# Reading a Nanobody's Interface with a Streptomyces Winged Helix-Turn-Helix Domain

The surface covered by this binder is mostly helical and chemically mixed. Met7, Arg12, Ala15 and Ser16 form one patch, and Thr19 and Arg23 a second. His74, Leu77, Asp78, Thr81, Gly82 and Ile85 line a third. The target is a winged helix-turn-helix domain-containing protein from Streptomyces; domains of this fold often bind DNA.

Target sequence: MRSDGLMRLLGRTRASVLTQVARHRTQTTSDVANATGITLPSASYQLGVLRDGGLVASRRAGQYVQHSLTALGHRLLDADTGDAIGFRRDTEALV

The binder is a nanobody, a single antibody domain that reaches its target mainly through three loops, CDR1, CDR2 and CDR3. Residues are numbered sequentially along each chain, not by an antibody scheme.

Starting binder sequence: EVQLVESGGGQVETGGSLRLSCQASGSTFSDYTMAWFRQRPGKEREFVATIYLVSLSTTYGSSVKGRFTISRDNAKSTVYLQMNSLKPEDTAVYYCYAKSVFESSWGQGTQVTVSS

This is the structural model for those sequences.
Amino acid sequence: MRSDGLMRLLGRTRASVLTQVARHRTQTTSDVANATGITLPSASYQLGVLRDGGLVASRRAGQYVQHSLTALGHRLLDADTGDAIGFRRDTEALV
Amino acid sequence: EVQLVESGGGQVETGGSLRLSCQASGSTFSDYTMAWFRQRPGKEREFVATIYLVSLSTTYGSSVKGRFTISRDNAKSTVYLQMNSLKPEDTAVYYCYAKSVFESSWGQGTQVTVSS
């Protein structure tokens, strides 16, 4: 992700869900729904889209499904927030 | 919107050290990649250091690498810049910068003056 902004690419709700997943090593769907202020079905849907896109991984832990960032999700968030700071360009870093 | 307040600036002799702090409020601090920039007299604002929100990896401007260290304490919503082996060329206003997926914000800056 370059300087265009991940929020504009994903939309506000999906970006909020992705950001929430990043706050802790793992979270349940209910944790995400509560923290982002959306319904449980909406959180489940948003997490599904992010999973299909390779940004979130999910696994069953007992009675819950737990969600975490993938390596790609980690790199995308750092790139989006760091490109605006670090003037990241495909060719070179400039001062 | 996140608010940033820098502190720790002042006057120090060449070779000395200072530690800058930037306290964030008004938002969830762990959502932000944090950075320091500086503006030297007569020059444009330039990058100093970044600490990334997820990986917590750090990067530095070439002129400060090896002398400055950025760190963060999410429990205190604070980012730090430890500045060692200071030179007169490090004299600048130092700005804290925060960037999340949704927004960015600048602090008001803190003056660092390194005397001969």

In the starting model, the binder's Asp31 (CDR1) formed a salt bridge with target Arg23, and Thr33 hydrogen-bonded to Thr81. In CDR2, Val54 lay against His74, Leu77 and Asp78, while Ser55 hydrogen-bonded to Asp78. In CDR3, Phe102 covered the Met7 patch. Framework residues Phe37 and Phe47 rested on Ile85.

Structures and outcomes alike are computed: each verdict is a prediction model's opinion of the interface, not a laboratory measurement. Each mutant below is compared with the parent, meaning the best design so far.

## S30A/T33S/S55G

The S30A/T33S/S55G change seemed to hurt predicted binding, and the parent was kept. Ser30 and Thr33 sit in CDR1, Ser55 in CDR2. Ser30 had only grazed target Arg23, and Ala30 lost even that. Ser33 kept Thr33's hydrogen bond and its packing with Thr81. The larger change was at position 55, where both the backbone and side-chain hydrogen bonds to Asp78 disappeared. Glycine has no side chain to hydrogen-bond, which may have contributed, but three replacements made together cannot be separated.

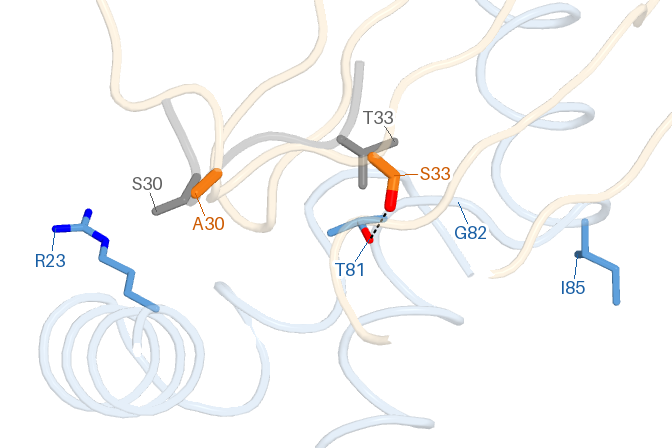
Close-up of S30A and T33S, with old side chains in gray, new ones in orange, and target residues Arg23, Thr81, Gly82 and Ile85 in blue. The close-ups each come from a single predicted structure, whose polar contacts are dashed; the discussion ignores those that don't recur across predictions.

## L53H

Upon L53H, the complex with the target was predicted to form about as readily, so the parent stayed in place. Leu53, in CDR2, lay against target Thr81, and His53 did the same. Thr81 has both a methyl and a hydroxyl group, so it can plausibly sit beside either a nonpolar or a polar neighbor.

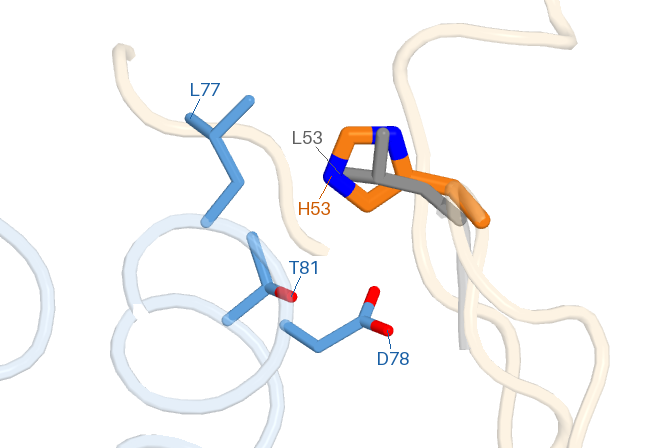
Close-up of L53H, with target residues Leu77, Asp78 and Thr81.

## V101R

Entry for the V101R variant of this binder. Predicted verdict: severely impaired binder, not carried forward. Val101, in CDR3, is a small nonpolar side chain that rested on target Met7 in the parent. The mutant's complex was not modelled with enough confidence to read its contacts, so what Arg101 did is unknown. A likely reason for the loss is that a long, charged side chain suited the nonpolar Met7 poorly.

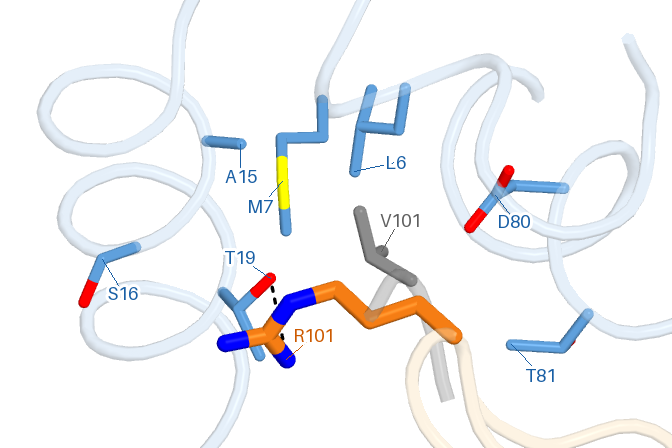
Close-up of V101R, with target residues including Met7, Ala15, Ser16 and Thr19.

## T28I/S30R/V54I

T28I/S30R/V54I likely favored complex formation, according to the prediction, and this mutant became the new parent. Positions 28 and 30 are in CDR1, 54 in CDR2. Ile28 kept Thr28's contact with target Arg23, and Arg30 made a fuller contact with that same residue than Ser30 had. Ile54 preserved everything Val54 did: packing with His74, Leu77 and Asp78, and a backbone hydrogen bond to Asp78. The neighboring, unchanged Leu53 gained its own backbone hydrogen bond to Asp78. The added contacts may have helped, but the credit belongs to the set, not to any one replacement.

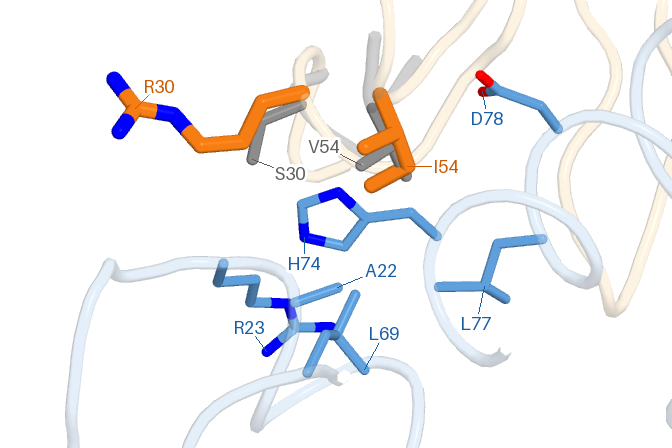
Close-up of S30R and V54I, with target residues including Ala22, Arg23, His74, Leu77 and Asp78.

## S55G

The S55G change seemed to hurt predicted binding, and the parent was retained. This time the replacement stood alone. Ser55 had held target Asp78 with hydrogen bonds from both its backbone and its side chain; Gly55 made no lasting contact. Nearby, Leu53 lost its backbone hydrogen bond to Asp78, Tyr52 lost a hydrogen bond to Asp83, and Thr33 drew away from Gly82. The simplest inference is that losing the serine hydroxyl cost a polar partner for Asp78.

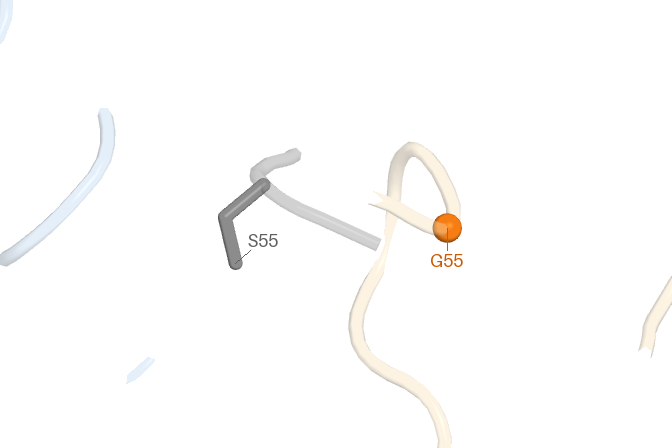
Close-up of S55G, with the earlier binder laid onto the mutant's pose and no target residue near enough to be drawn.

## F102R

Upon F102R, the complex with the target was predicted to form far less readily, and the parent stood. Phe102, in CDR3, had spread over target Met7, Arg12, Ala15 and Ser16. Arg102 kept only the contact with Met7 and brought its positive charge close to Arg12. The probable cause is the exchange of a broad aromatic ring for a charge that repels its neighbor.

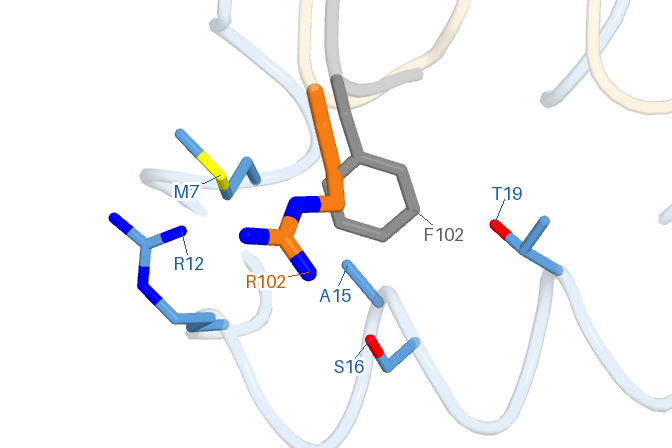
Close-up of F102R, with target residues Met7, Arg12, Ala15, Ser16 and Thr19.

## D31G/K99L/F102S

Entry for the D31G/K99L/F102S variant of this binder. Predicted verdict: severely impaired binder, so the parent was unchanged. In the parent, Asp31 (CDR1) touched target Thr19 and paired with Arg23, Lys99 (CDR3) lay along Thr81, and Phe102 covered the Met7 patch. The mutant's pose was too uncertain to show what replaced these contacts. Gly31 cannot supply Asp31's negative charge, and Ser102 is much smaller than phenylalanine. Either could have contributed, but the trial cannot say how much, nor whether Leu99 mattered.

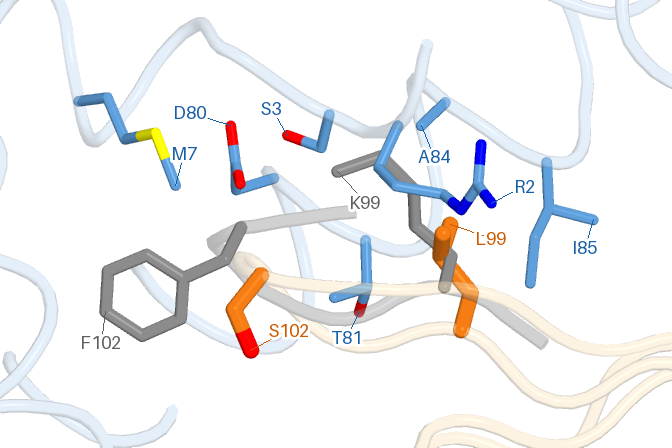
Close-up of K99L and F102S, with target residues including Ser3, Met7, Thr81 and Ile85.

## L53M

L53M likely favored complex formation, by the model's estimate, and the mutant became the new parent. At this CDR2 position, Leu53 had rested on target Thr81 and made a backbone hydrogen bond to Asp78. Met53 kept both and also reached Leu77, while Tyr52 gave up its packing with Asp83. Methionine's longer nonpolar chain plausibly found extra nonpolar surface at Leu77.

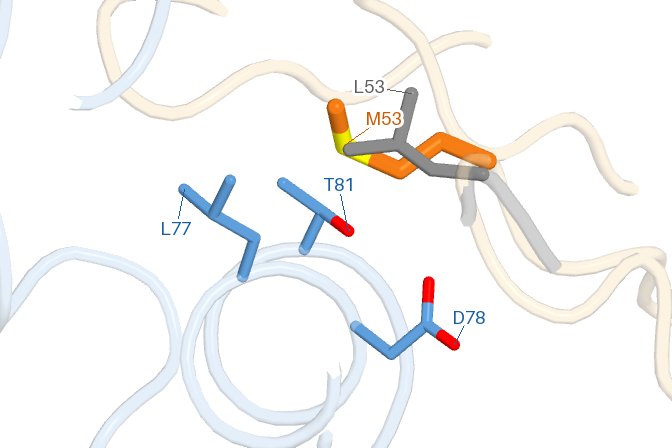
Close-up of L53M, with target residues Leu77, Asp78 and Thr81.

## R30L/T33S/S100F

The R30L/T33S/S100F change seemed to hurt predicted binding badly, and the parent was kept. Arg30 (CDR1) had packed against target Arg23 and used its side chain to hydrogen-bond to the backbone of Ala22 and Arg23. Thr33 (CDR1) hydrogen-bonded to Thr81 and also touched Gly82. Ser100 (CDR3) only skimmed Thr81. No reliable pose came out for the mutant, so its new contacts cannot be described. Nothing here shows which replacement was responsible.

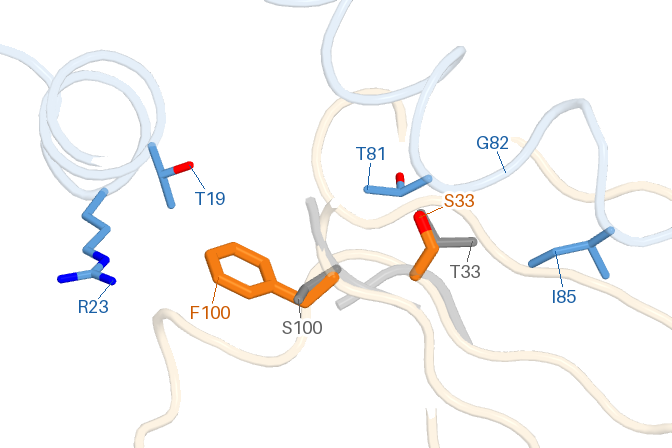
Close-up of T33S and S100F, with the mutant laid onto the earlier design's pose and target residues including Thr19, Arg23, Thr81 and Ile85.

## I28V

Upon I28V, the complex with the target was predicted to form about as readily, and the parent was not replaced. Ile28, in CDR1, lay against target Arg23, and Val28 did too. The two side chains are both nonpolar and differ little in size, which probably explains the similar result.

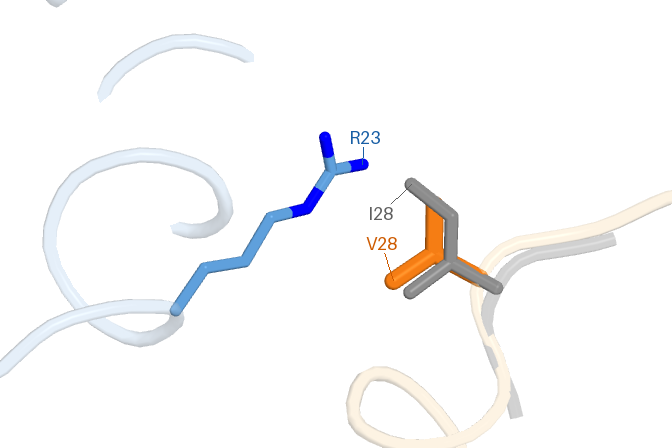
Close-up of I28V, with target residue Arg23.

## D31N

Entry for the D31N variant of this binder. Predicted verdict: severely impaired binder, leaving the parent in place. Asp31 had touched target Thr19 and formed a salt bridge with Arg23. Asn31 is nearly the same size but uncharged, and it made only faint contact with the two residues. Other contacts went as well: Met53 lost Leu77 and its backbone hydrogen bond to Asp78, and Lys99 lost a side-chain hydrogen bond to the backbone of Ser3. With size almost constant, the lost negative charge opposite Arg23 is the likeliest cause.

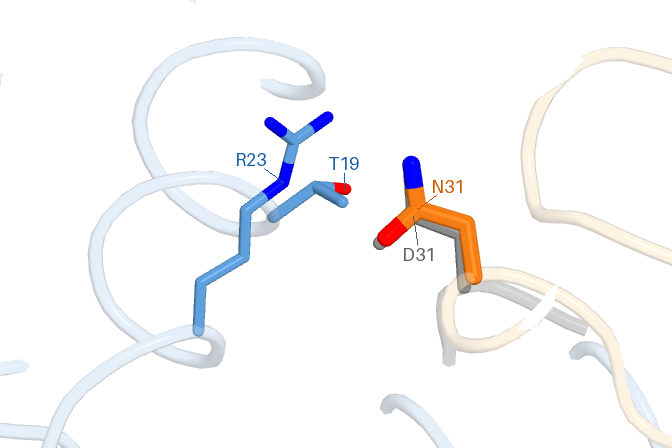
Close-up of D31N, with target residues Thr19 and Arg23.

## Y52F

Y52F likely disfavored complex formation, the model indicated, and the parent was retained. Tyr52, in CDR2, packed against target Asp78 and Gly82 and hydrogen-bonded to Asp83. Phe52 preserved the packing but not the hydrogen bond. Since phenylalanine is tyrosine without its hydroxyl, the missing polar link to Asp83 is a natural explanation.

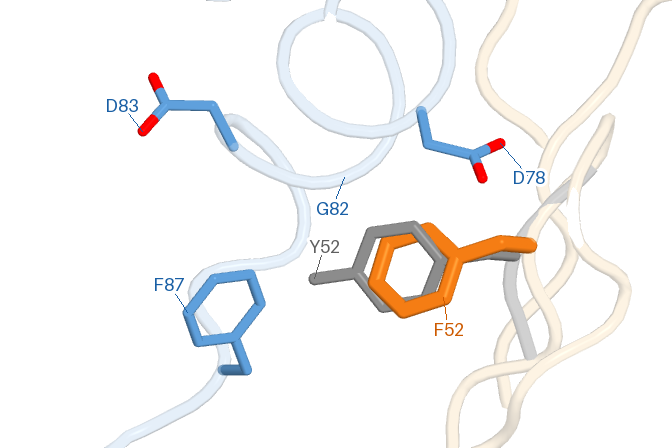
Close-up of Y52F, with target residues Asp78, Gly82, Asp83 and Phe87.

## I28P/D31F/S55G

The I28P/D31F/S55G change seemed to hurt predicted binding badly, and the parent remained. Ile28 had lain against target Arg23, Asp31 had paired with that arginine, and Ser55 had hydrogen-bonded to Asp78. The mutant's placement was too doubtful to read. Phe31 lacks the charge that Asp31 offered Arg23, and S55G alone had already looked harmful, so both are suspects. The part played by Pro28 cannot be isolated.

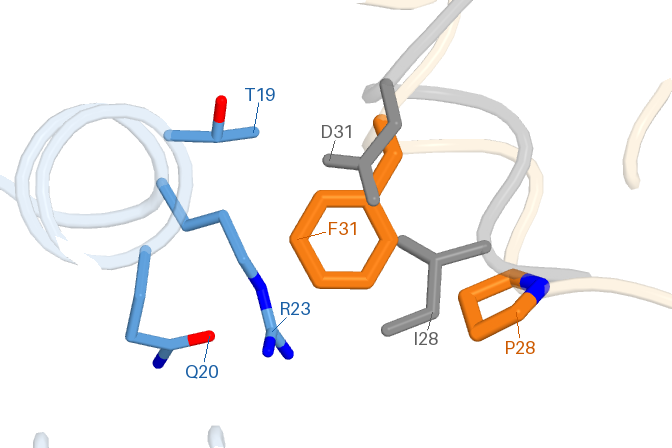
Close-up of I28P and D31F, with target residues Thr19, Gln20 and Arg23.

## I28V/R30S/I54L/L56R

Upon I28V/R30S/I54L/L56R, the complex with the target was predicted to form more readily, and this mutant became the new parent. Val28 kept the contact with target Arg23. Ser30 gave up Arg30's packing and its hydrogen bonds to the backbone of Ala22 and Arg23, leaving a light touch on Arg23. Leu54 kept His74, Leu77 and the backbone hydrogen bond to Asp78, and exchanged packing with Asp78 for packing with Ala22. Position 56, also in CDR2, had no lasting target contact before or after. Met53 lost its backbone hydrogen bond to Asp78. Leu54's added nonpolar contact may have helped, but the contacts do not fully explain the gain, and the four replacements share the credit.

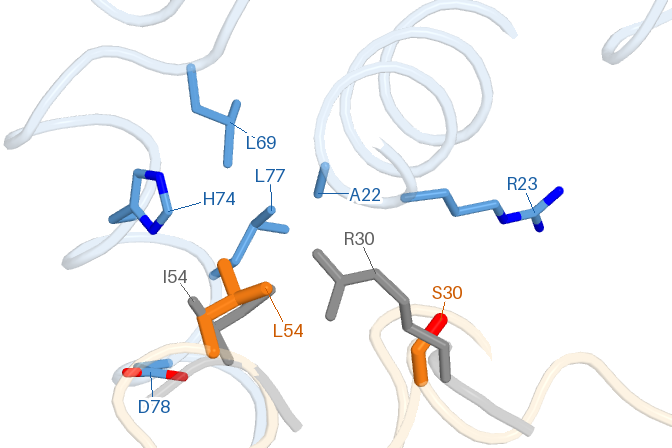
Close-up of R30S and I54L, with target residues including Ala22, Arg23, His74, Leu77 and Asp78.

## V28Y

Entry for the V28Y variant of this binder. Predicted verdict: equivalent binder, so the parent was kept. Tyr28 rested on target Arg23 just as Val28 had, despite being larger and aromatic. Arginine's long side chain can plausibly pack beside either an aliphatic or an aromatic neighbor.

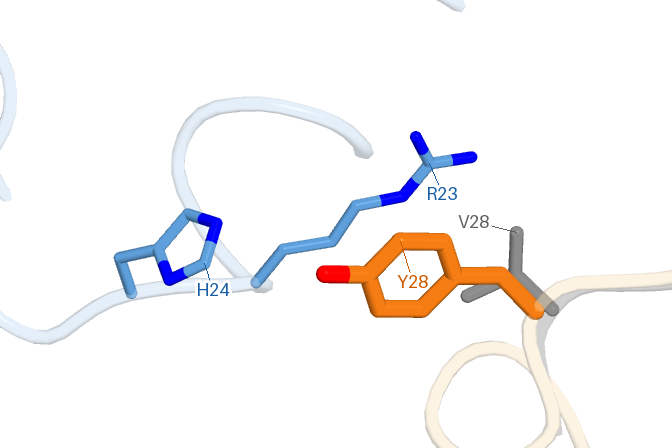
Close-up of V28Y, with target residues Arg23 and His24.

## Y52S/S55G/Y97K/E103N

Y52S/S55G/Y97K/E103N likely disfavored complex formation strongly, as modelled, and the parent stood. In the parent, Tyr52 packed against target Asp78 and Gly82 and hydrogen-bonded to Asp83, while Ser55 held Asp78. In CDR3, Tyr97 lay against Ile85 and Arg88 and hydrogen-bonded to Arg88, and Glu103 lightly brushed Arg2. The mutant gave no dependable pose. Lys97 would have faced Arg88 with a like charge, a plausible penalty, but S55G had looked harmful alone, and the shares cannot be divided.

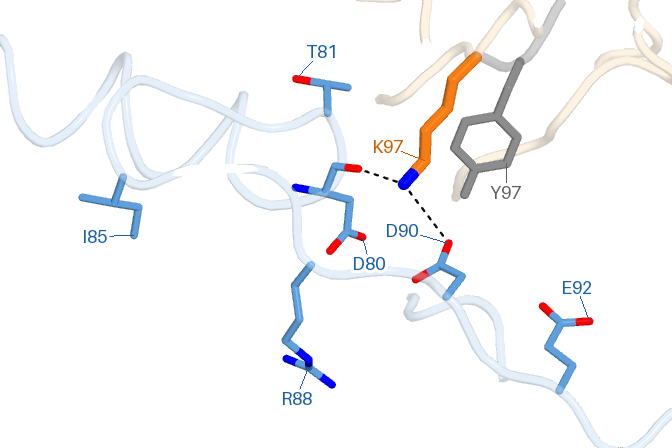
Close-up of Y97K, with target residues including Thr81, Ile85, Arg88 and Asp90.

## D31L/Y52F/L54M/E103W

The D31L/Y52F/L54M/E103W change seemed to hurt predicted binding badly, and the parent was unchanged. Leu31 packed against target Ala22 and Arg23 but could not form Asp31's salt bridge. Phe52 again lost the hydrogen bond to Asp83. Met54 kept all of Leu54's contacts and added Asp78, and Met53 regained its backbone hydrogen bond there. Trp103 lost Glu103's slight contact with Arg2, Thr33 left Gly82, and Phe47 left Gly86. The missing charge at position 31 is a strong suspect, since D31N alone had been severely damaging, though the set as a whole carries the result.

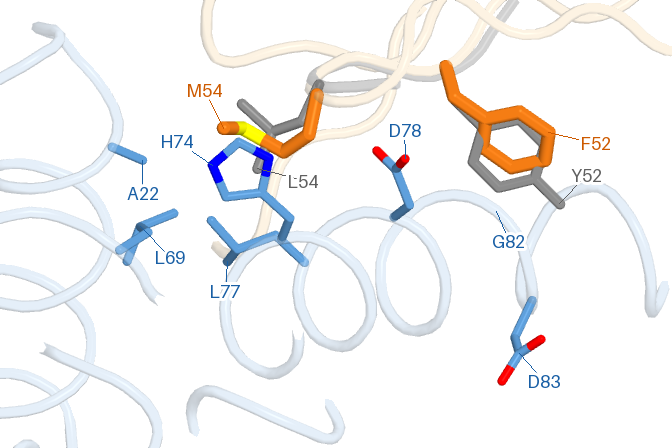
Close-up of Y52F and L54M, with target residues including Ala22, His74, Leu77, Asp78 and Asp83.

## M53F

Upon M53F, the complex with the target was predicted to form far less readily, and the parent was retained. Phe53 touched the same target residues as Met53, Leu77 and Thr81, so the listed contacts do not explain the drop. Phenylalanine is bulkier than the leucine, histidine and methionine tried here, so size may matter, but that is only a guess.

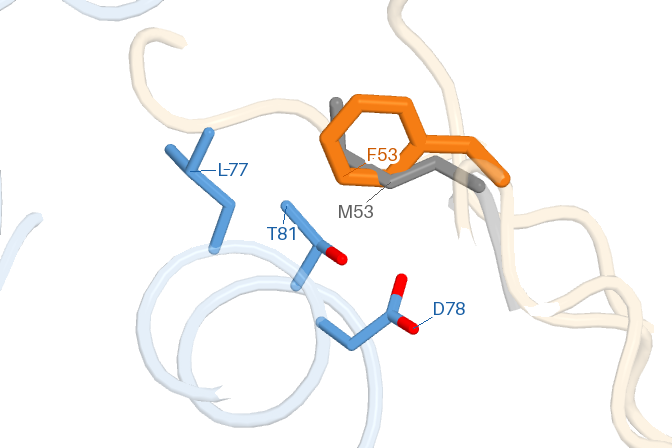
Close-up of M53F, with target residues Leu77, Asp78 and Thr81.

## The Best Design

The best design was the I28V/R30S/I54L/L56R mutant, predicted to be far better than the starting binder. It differs from the start by T28V, L53M, V54L and L56R; position 30 returned to serine.

Final binder sequence: EVQLVESGGGQVETGGSLRLSCQASGSVFSDYTMAWFRQRPGKEREFVATIYMLSRSTTYGSSVKGRFTISRDNAKSTVYLQMNSLKPEDTAVYYCYAKSVFESSWGQGTQVTVSS

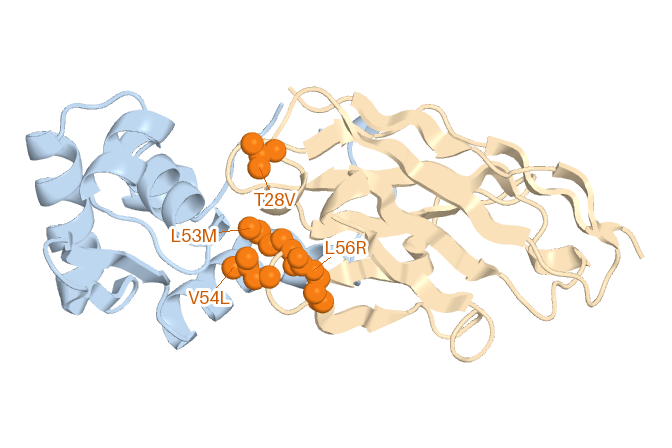
The whole final complex, with the target in pale blue, the binder in pale orange, and the side chains that differ from the start as orange spheres.

## What This Target Wants from a Binder

The predictions favor a negative charge at binder position 31, facing target Arg23. Asparagine alone was severely damaging there, and every set that removed the aspartate also fared far worse.

In CDR2, they favor a side chain at 52 that both packs and hydrogen-bonds: tyrosine did better than phenylalanine, which lost the link to Asp83. Serine at 55 suits Asp78, and glycine there looked harmful alone. At 53, methionine was preferred over leucine, histidine matched leucine, and phenylalanine should be avoided. Position 54 suits a nonpolar side chain beside His74 and Leu77; isoleucine and leucine arrived in successful sets, so their separate value is unproven.

In CDR3, the predictions favor a broad aromatic ring at 102 over Met7, Arg12, Ala15 and Ser16, and a small nonpolar side chain at 101 near Met7. Arginine was severely damaging at either. Tyrosine at 97 meets Ile85 and Arg88, but its replacement was tried only within a set.

Position 28 is forgiving: isoleucine, valine and tyrosine all rested on Arg23, with little difference between them. Positions 30, 33, 56, 99, 100 and 103 changed only in company, so their own effects remain open. Broadly, the advice is to keep negative or hydrogen-bonding groups where they meet the target's charged residues, keep nonpolar side chains over its nonpolar patches, and avoid placing positive charge near Arg12 or, more tentatively, Arg88.